The target is a PqqD family protein from Lysobacter.

Target sequence: MNADDSVRKADGVRWRPVPQAECLMVFSPHSGRIHWLALDTWLLFELCDGRNVDAVARGYAELAGDKLGGGDARARAERGLASLLGSRLIEAAPA

Starting nanobody (VHH), numbered sequentially along the chain: QVQLQESGGGLVQAGGSLTLSCAVSGLTSRIGTMGWFRQAPGKEREFVAAIIWPVGLTYYTDSVKGRFTISRDNAKNTVFLQMNSLKPEDTAVYYCAAARRVIKGSELKESEVDYWGQGTQVTVSS

Every structure and every effect on binding described here was computed, not measured in an experiment.

## Step 1: K104V

With K104V in the binder's CDR3, predicted affinity fell. The lysine had rested against target L68, whereas valine met target L39, and binder P54 and V102 both lost their packing against target L63. Those losses may have outweighed the new hydrophobic contact, and the starting design was retained.

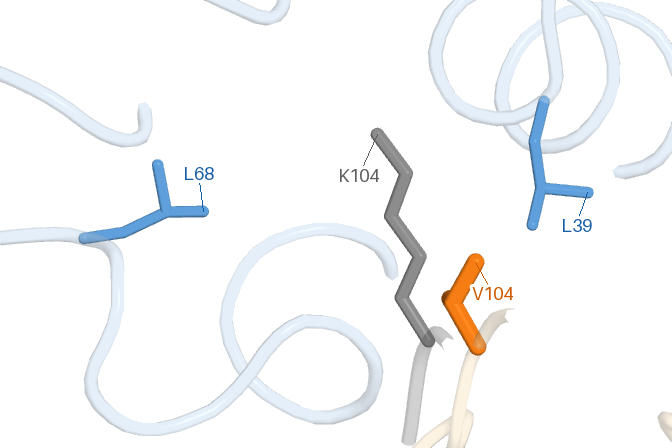
K104V beside target L39 and L68, with the old side chain gray, the new one orange and target residues blue. These views use one predicted model apiece and draw its polar contacts as dashes; some don't hold up in repeat predictions, and the text doesn't count them.

## Step 2: R101A

The CDR3 swap R101A left computed binding about the same. Arginine had hydrogen-bonded to the backbone of target E62 and lain against G65, while alanine only grazed that stretch. The arginine's contacts apparently added little net benefit, but the swap was not adopted.

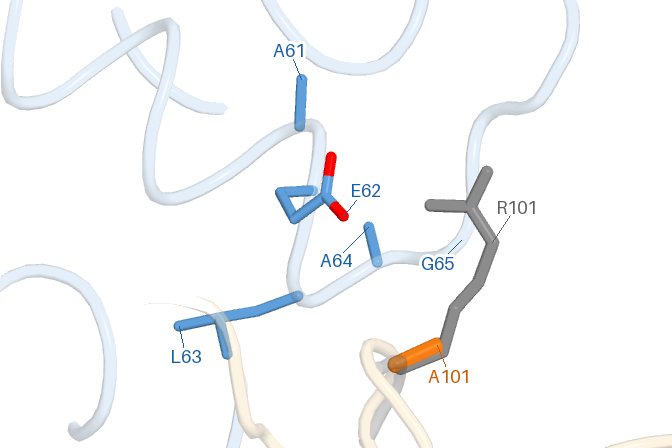
R101A alongside target residues A61 through G65.

## Step 3: S29Y+R101N

Pairing CDR1 and CDR3 swaps, S29Y+R101N was strongly disfavored by the calculation. Binder S29 had made no steady contact, R101 had reached target E62 and G65, and the variant could not be placed reliably. Since alanine had been tolerated at 101, losing arginine alone seemed an unlikely cause, but either new residue could have been responsible.

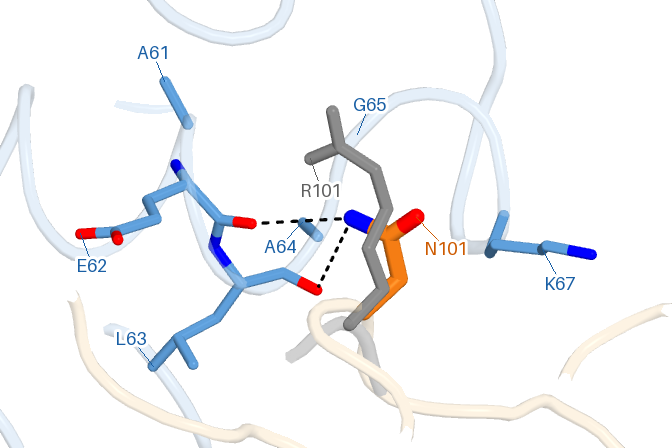
R101N with target A61 through G65 and K67.

## Step 4: V102F

Predicted affinity decreased sharply with V102F in CDR3. Valine had nestled against target L43 and L63 and formed a backbone-to-backbone hydrogen bond with L63. The variant gave no dependable pose, possibly because a phenyl ring could not fit between those helical leucines while the two backbones stayed paired.

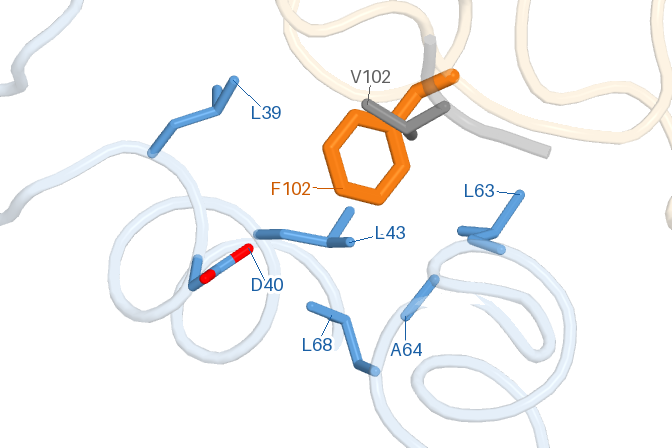
V102F among target residues including L39, L43, L63 and L68.

## Step 5: K104R

K104R made computed binding go up. Where lysine had leaned on target L68, arginine formed a salt bridge with target D40, and binder I52 gained packing against target L39. The charge was unchanged, so the benefit plausibly came from the longer reach and hydrogen-bonding geometry of the guanidinium group. This became the best design so far.

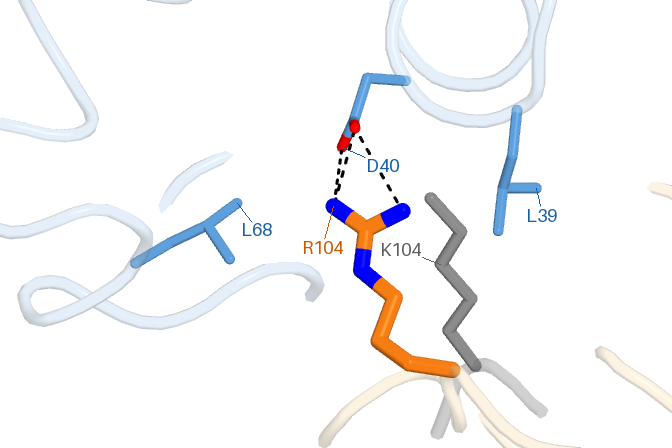
K104R with target L39, D40 and L68.

## Step 6: L57F

When L57F was made in CDR2, predicted affinity fell steeply. Phenylalanine touched the same target residues as leucine, P19, E22 and W42, although binder Y59 stopped packing against E22. The ring may have disturbed its neighbor, but the contacts did not explain so large a drop.

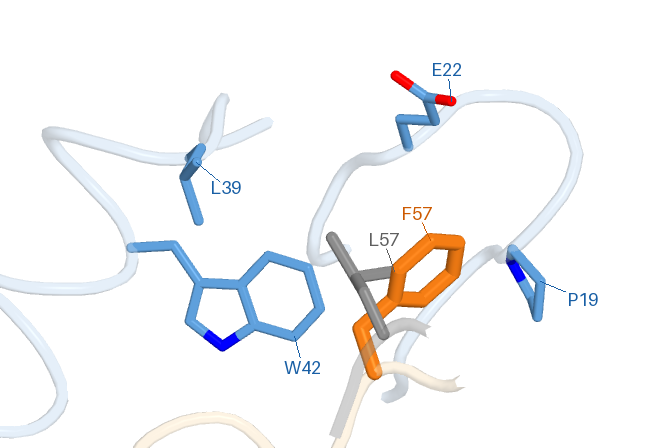
L57F near target P19, E22, L39 and W42.

## Step 7: V55E

The calculation heavily disfavored V55E in CDR2. Valine had sat against target W42, and with glutamate no reliable complex emerged. Burying a carboxylate means stripping away its water, a cost that this hydrophobic spot probably could not repay.

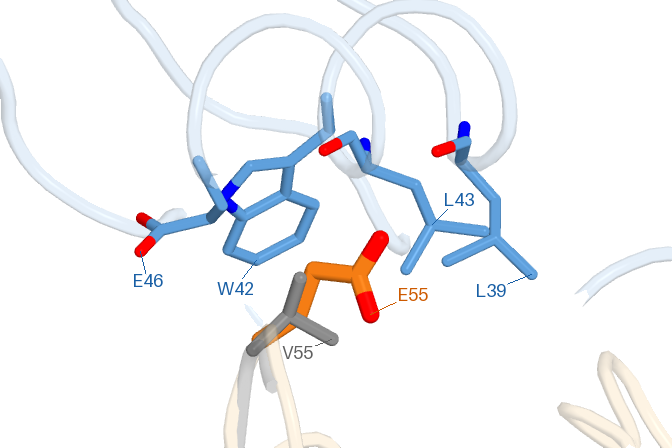
V55E laid onto the earlier design's pose, with target L39, W42, L43 and E46.

## Step 8: I31Q+L57V

Computed binding went down a long way with I31Q+L57V. In CDR1, glutamine lost the isoleucine's faint contact with target L63. Valine at 57 kept target E22 but no longer reached P19 or W42, and binder R104 replaced I52 against target L39. Shortening residue 57 was a plausible cause, though the two swaps were not separated.

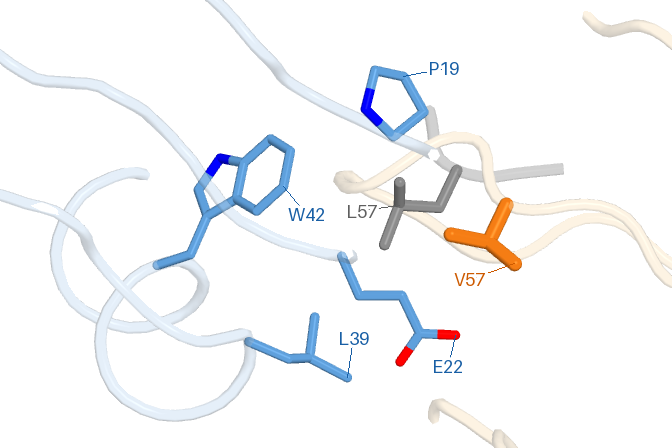
L57V with target P19, E22, L39 and W42.

## Step 9: G32L+R104P

G32L+R104P brought a large decrease in predicted affinity. The pose shifted: proline lay against target G59 and L63 with no bridge to D40, and CDR1 residue 32 brushed target E46 instead of L63. Binder I52 also lost target L39, while target E22 lost its packing with binder L57 and its hydrogen bond with binder Y59. Either the added bulk at 32 or the rigid, uncharged proline could have moved the binder.

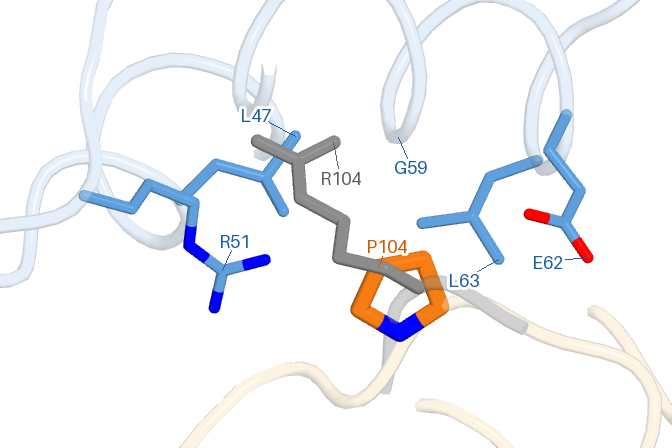
R104P with the old binder laid onto the new pose, showing target L47, R51, G59, E62 and L63.

## Step 10: R104W

R104W was disfavored by a wide margin in the calculation. Tryptophan traded the salt bridge with target D40 for packing against L39 and L43. Meanwhile binder I52, P54 and L57 lost their respective contacts with target L39, L63 and E22. Extra hydrophobic surface seemed a poor substitute for the charge pair.

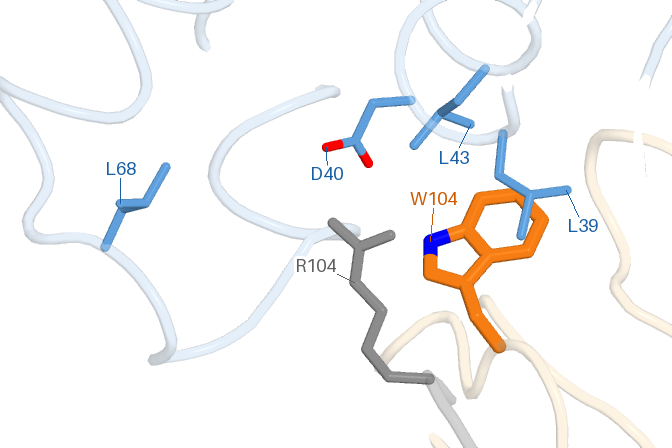
R104W beside target L39, D40, L43 and L68.

## Step 11: R101K+R104F

With the CDR3 pair R101K+R104F, predicted affinity fell far below that of the best design so far. Lysine hydrogen-bonded to the target E62 backbone and rested on G65, a stretch that R101 only skimmed in this background. Phenylalanine met target L39, K67 and L68 but could not bridge to D40. Binder I52, P54 and V102 also lost packing against target L39, L63 and L43, respectively. The resemblance to R104W pointed toward position 104, without clearing R101K.

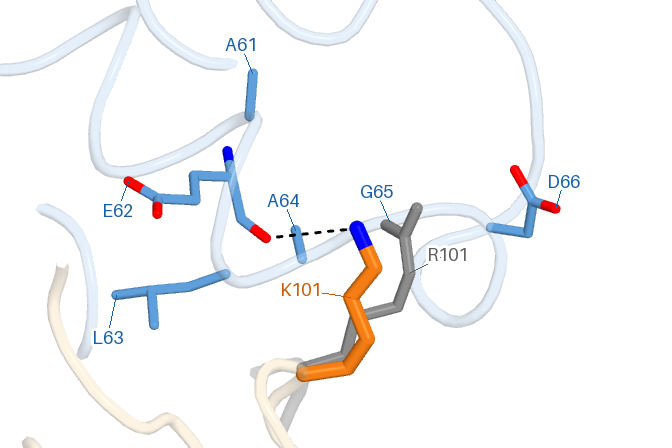
R101K alongside target A61 through D66.

## Step 12: L57S

L57S sent computed binding sharply down. Leucine had spanned target P19, E22 and W42, whereas serine made only glancing contact with E22. It was probably too small to cover this patch.

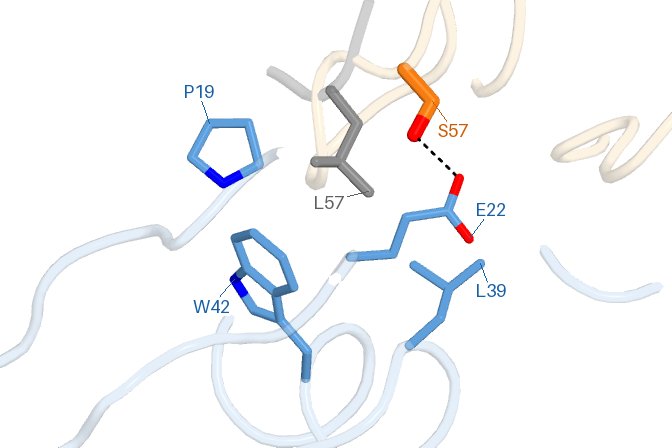
L57S and target P19, E22, L39 and W42.

## Step 13: I31L+Y59K

Predicted affinity rose with I31L+Y59K. Leucine at 31, like isoleucine, hardly touched target L63. In CDR2, tyrosine's hydrogen bond and packing with target E22 gave way to a lysine salt bridge, while binder I52 lost contact with target L39. The new charge pair on the target's strand was the likelier source of the gain, though neither swap was tested alone. Both joined R104 in the best design so far.

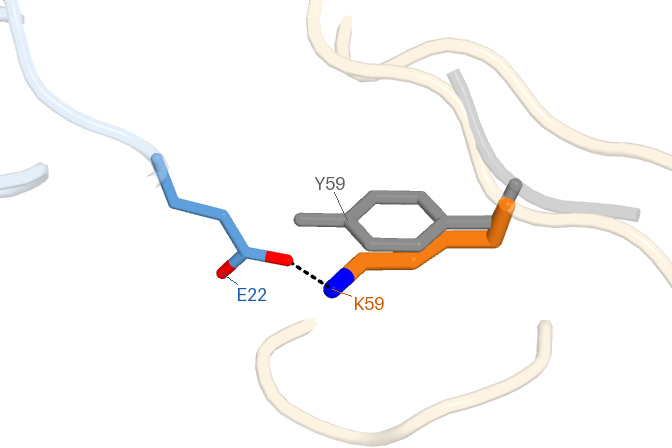
Y59K with target E22.

## Step 14: R104G

After R104G, predicted affinity decreased greatly. The salt bridge to target D40 vanished and the binder took a different pose, with glycine lightly touching target R51, G59 and E62. This suggested that arginine helped set the binding orientation, although glycine's flexibility may also have loosened CDR3.

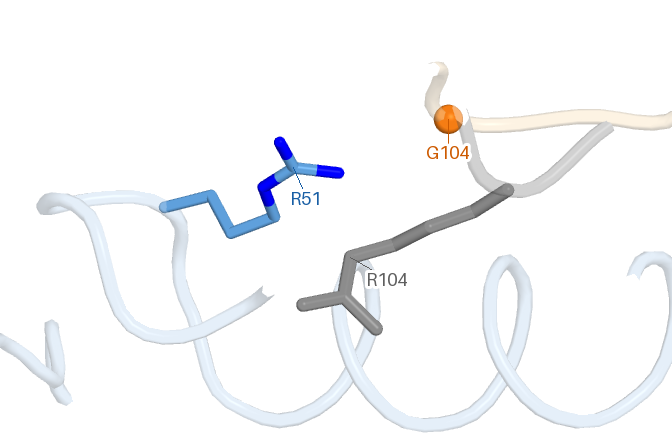
R104G with the old binder laid onto the new pose, showing target R51.

## Step 15: R30E+R101Y

The calculation strongly disfavored R30E+R101Y. In CDR1, R30 had packed against target L63 despite lying near the like-charged target R51, and binder R101 had rested on target L63 and G65. Glutamate might have been expected to complement R51, yet no trustworthy pose was found. The contacts could not show which swap did the damage.

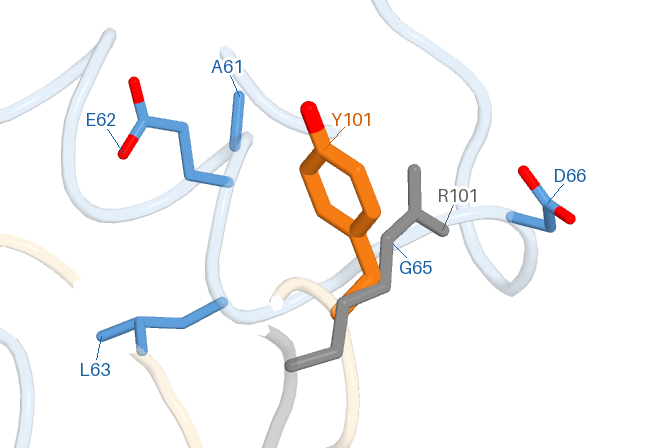
R101Y with target A61, E62, L63, G65 and D66.

## Step 16: G32S

Computed binding went down steeply with G32S in CDR1. Glycine had only brushed target L63, yet the serine variant had no well-defined placement, so direct contacts offered little explanation. Glycine may have allowed a backbone shape or close approach that even a small side chain prevented.

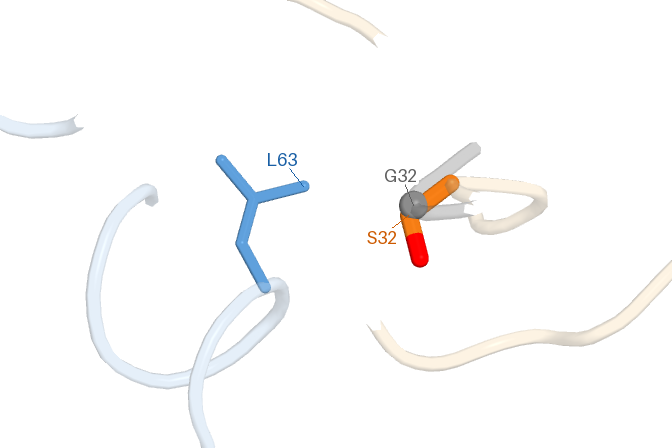
G32S near target L63.

## Step 17: P54L

P54L in CDR2 was favored by the calculation. Proline had contacted target L43 and L63; leucine kept L43 and reached E46 and L47, and binder I52 regained target L39. The longer, more flexible side chain probably fitted this helical face more fully. The swap was carried into the best design so far.

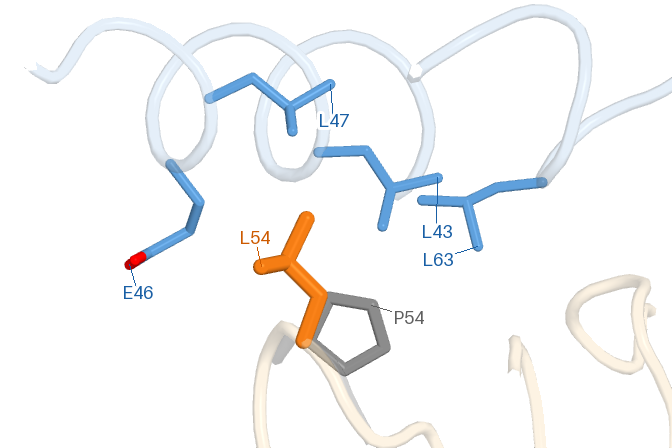
P54L among target L43, E46, L47 and L63.

## Step 18: L57H

Predicted affinity held roughly steady with L57H. In this background leucine packed only against target E22, while histidine touched both E22 and W42. Elsewhere, binder R101 lost a hydrogen bond to the backbone of target A61. The gain and loss may have offset each other, and leucine stayed.

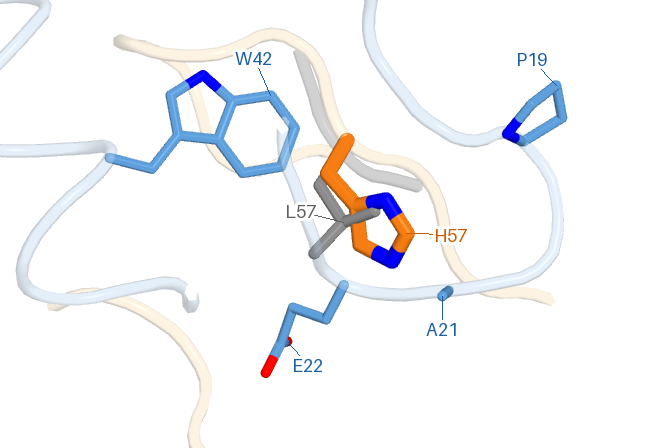
L57H beside target P19, A21, E22 and W42.

## Step 19: R104E

The charge reversal R104E made predicted affinity fall drastically. Arginine had paired with target D40, and the glutamate variant yielded no credible pose. An acid there would have removed the salt bridge and probably repelled D40 as well.

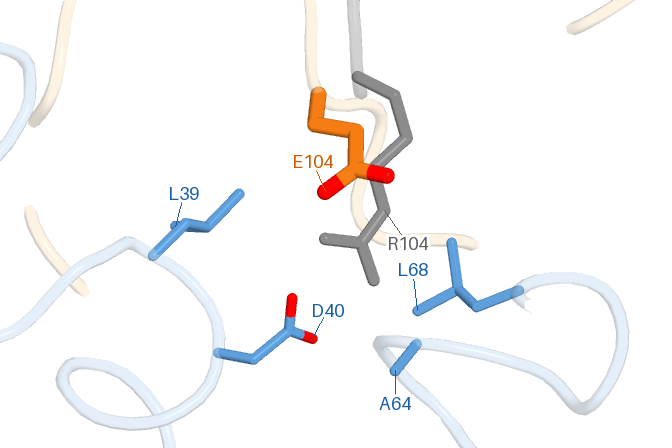
R104E laid onto the earlier design's pose, with target L39, D40, A64 and L68.

## What this target wants from a binder

The best design overall came from step 17 and carried I31L+P54L+Y59K+K104R. Its predicted affinity was far above that of the start, and its interface was modelled with confidence.

Final sequence: QVQLQESGGGLVQAGGSLTLSCAVSGLTSRLGTMGWFRQAPGKEREFVAAIIWLVGLTKYTDSVKGRFTISRDNAKNTVFLQMNSLKPEDTAVYYCAAARRVIRGSELKESEVDYWGQGTQVTVSS

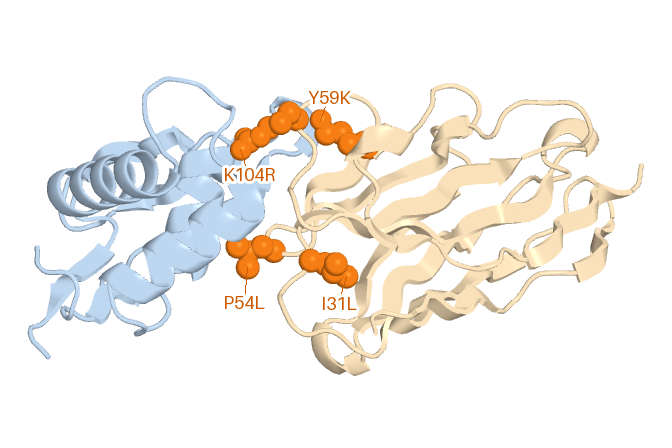
The whole final complex, with the target pale blue, the binder pale orange and side chains that differ from the start as orange spheres.

The predictions favored an aliphatic core against the target's helices. Binder I52 covered target L39, binder L54 met target L43, E46 and L47, and binder V55 lay on target W42 and L43. Binder V102 fitted against target L43 and L63 while hydrogen-bonding to the L63 backbone. Size preferences were local: leucine improved on proline at 54, but phenylalanine was far worse than valine at 102.

Around that core, the calculation favored positive side chains facing the target's acids. The clearest case was binder R104 with target D40, where even lysine did less well. Binder K59 paired with target E22, though its benefit was seen only together with I31L.

Binder position 57 suited leucine and, in a later background, histidine, while phenylalanine and serine fared badly. Binder R101 hydrogen-bonded to the backbones of target A61 and E62 in the final model, yet alanine had been tolerated there at the start. Binder R30 stayed against target L63 despite the nearby target R51, and was never changed alone.

On these predictions, the things to avoid in the binder were replacing R104, putting an acid at 55, placing a bulky ring at 102, trimming 57 to a small residue and giving G32 a side chain.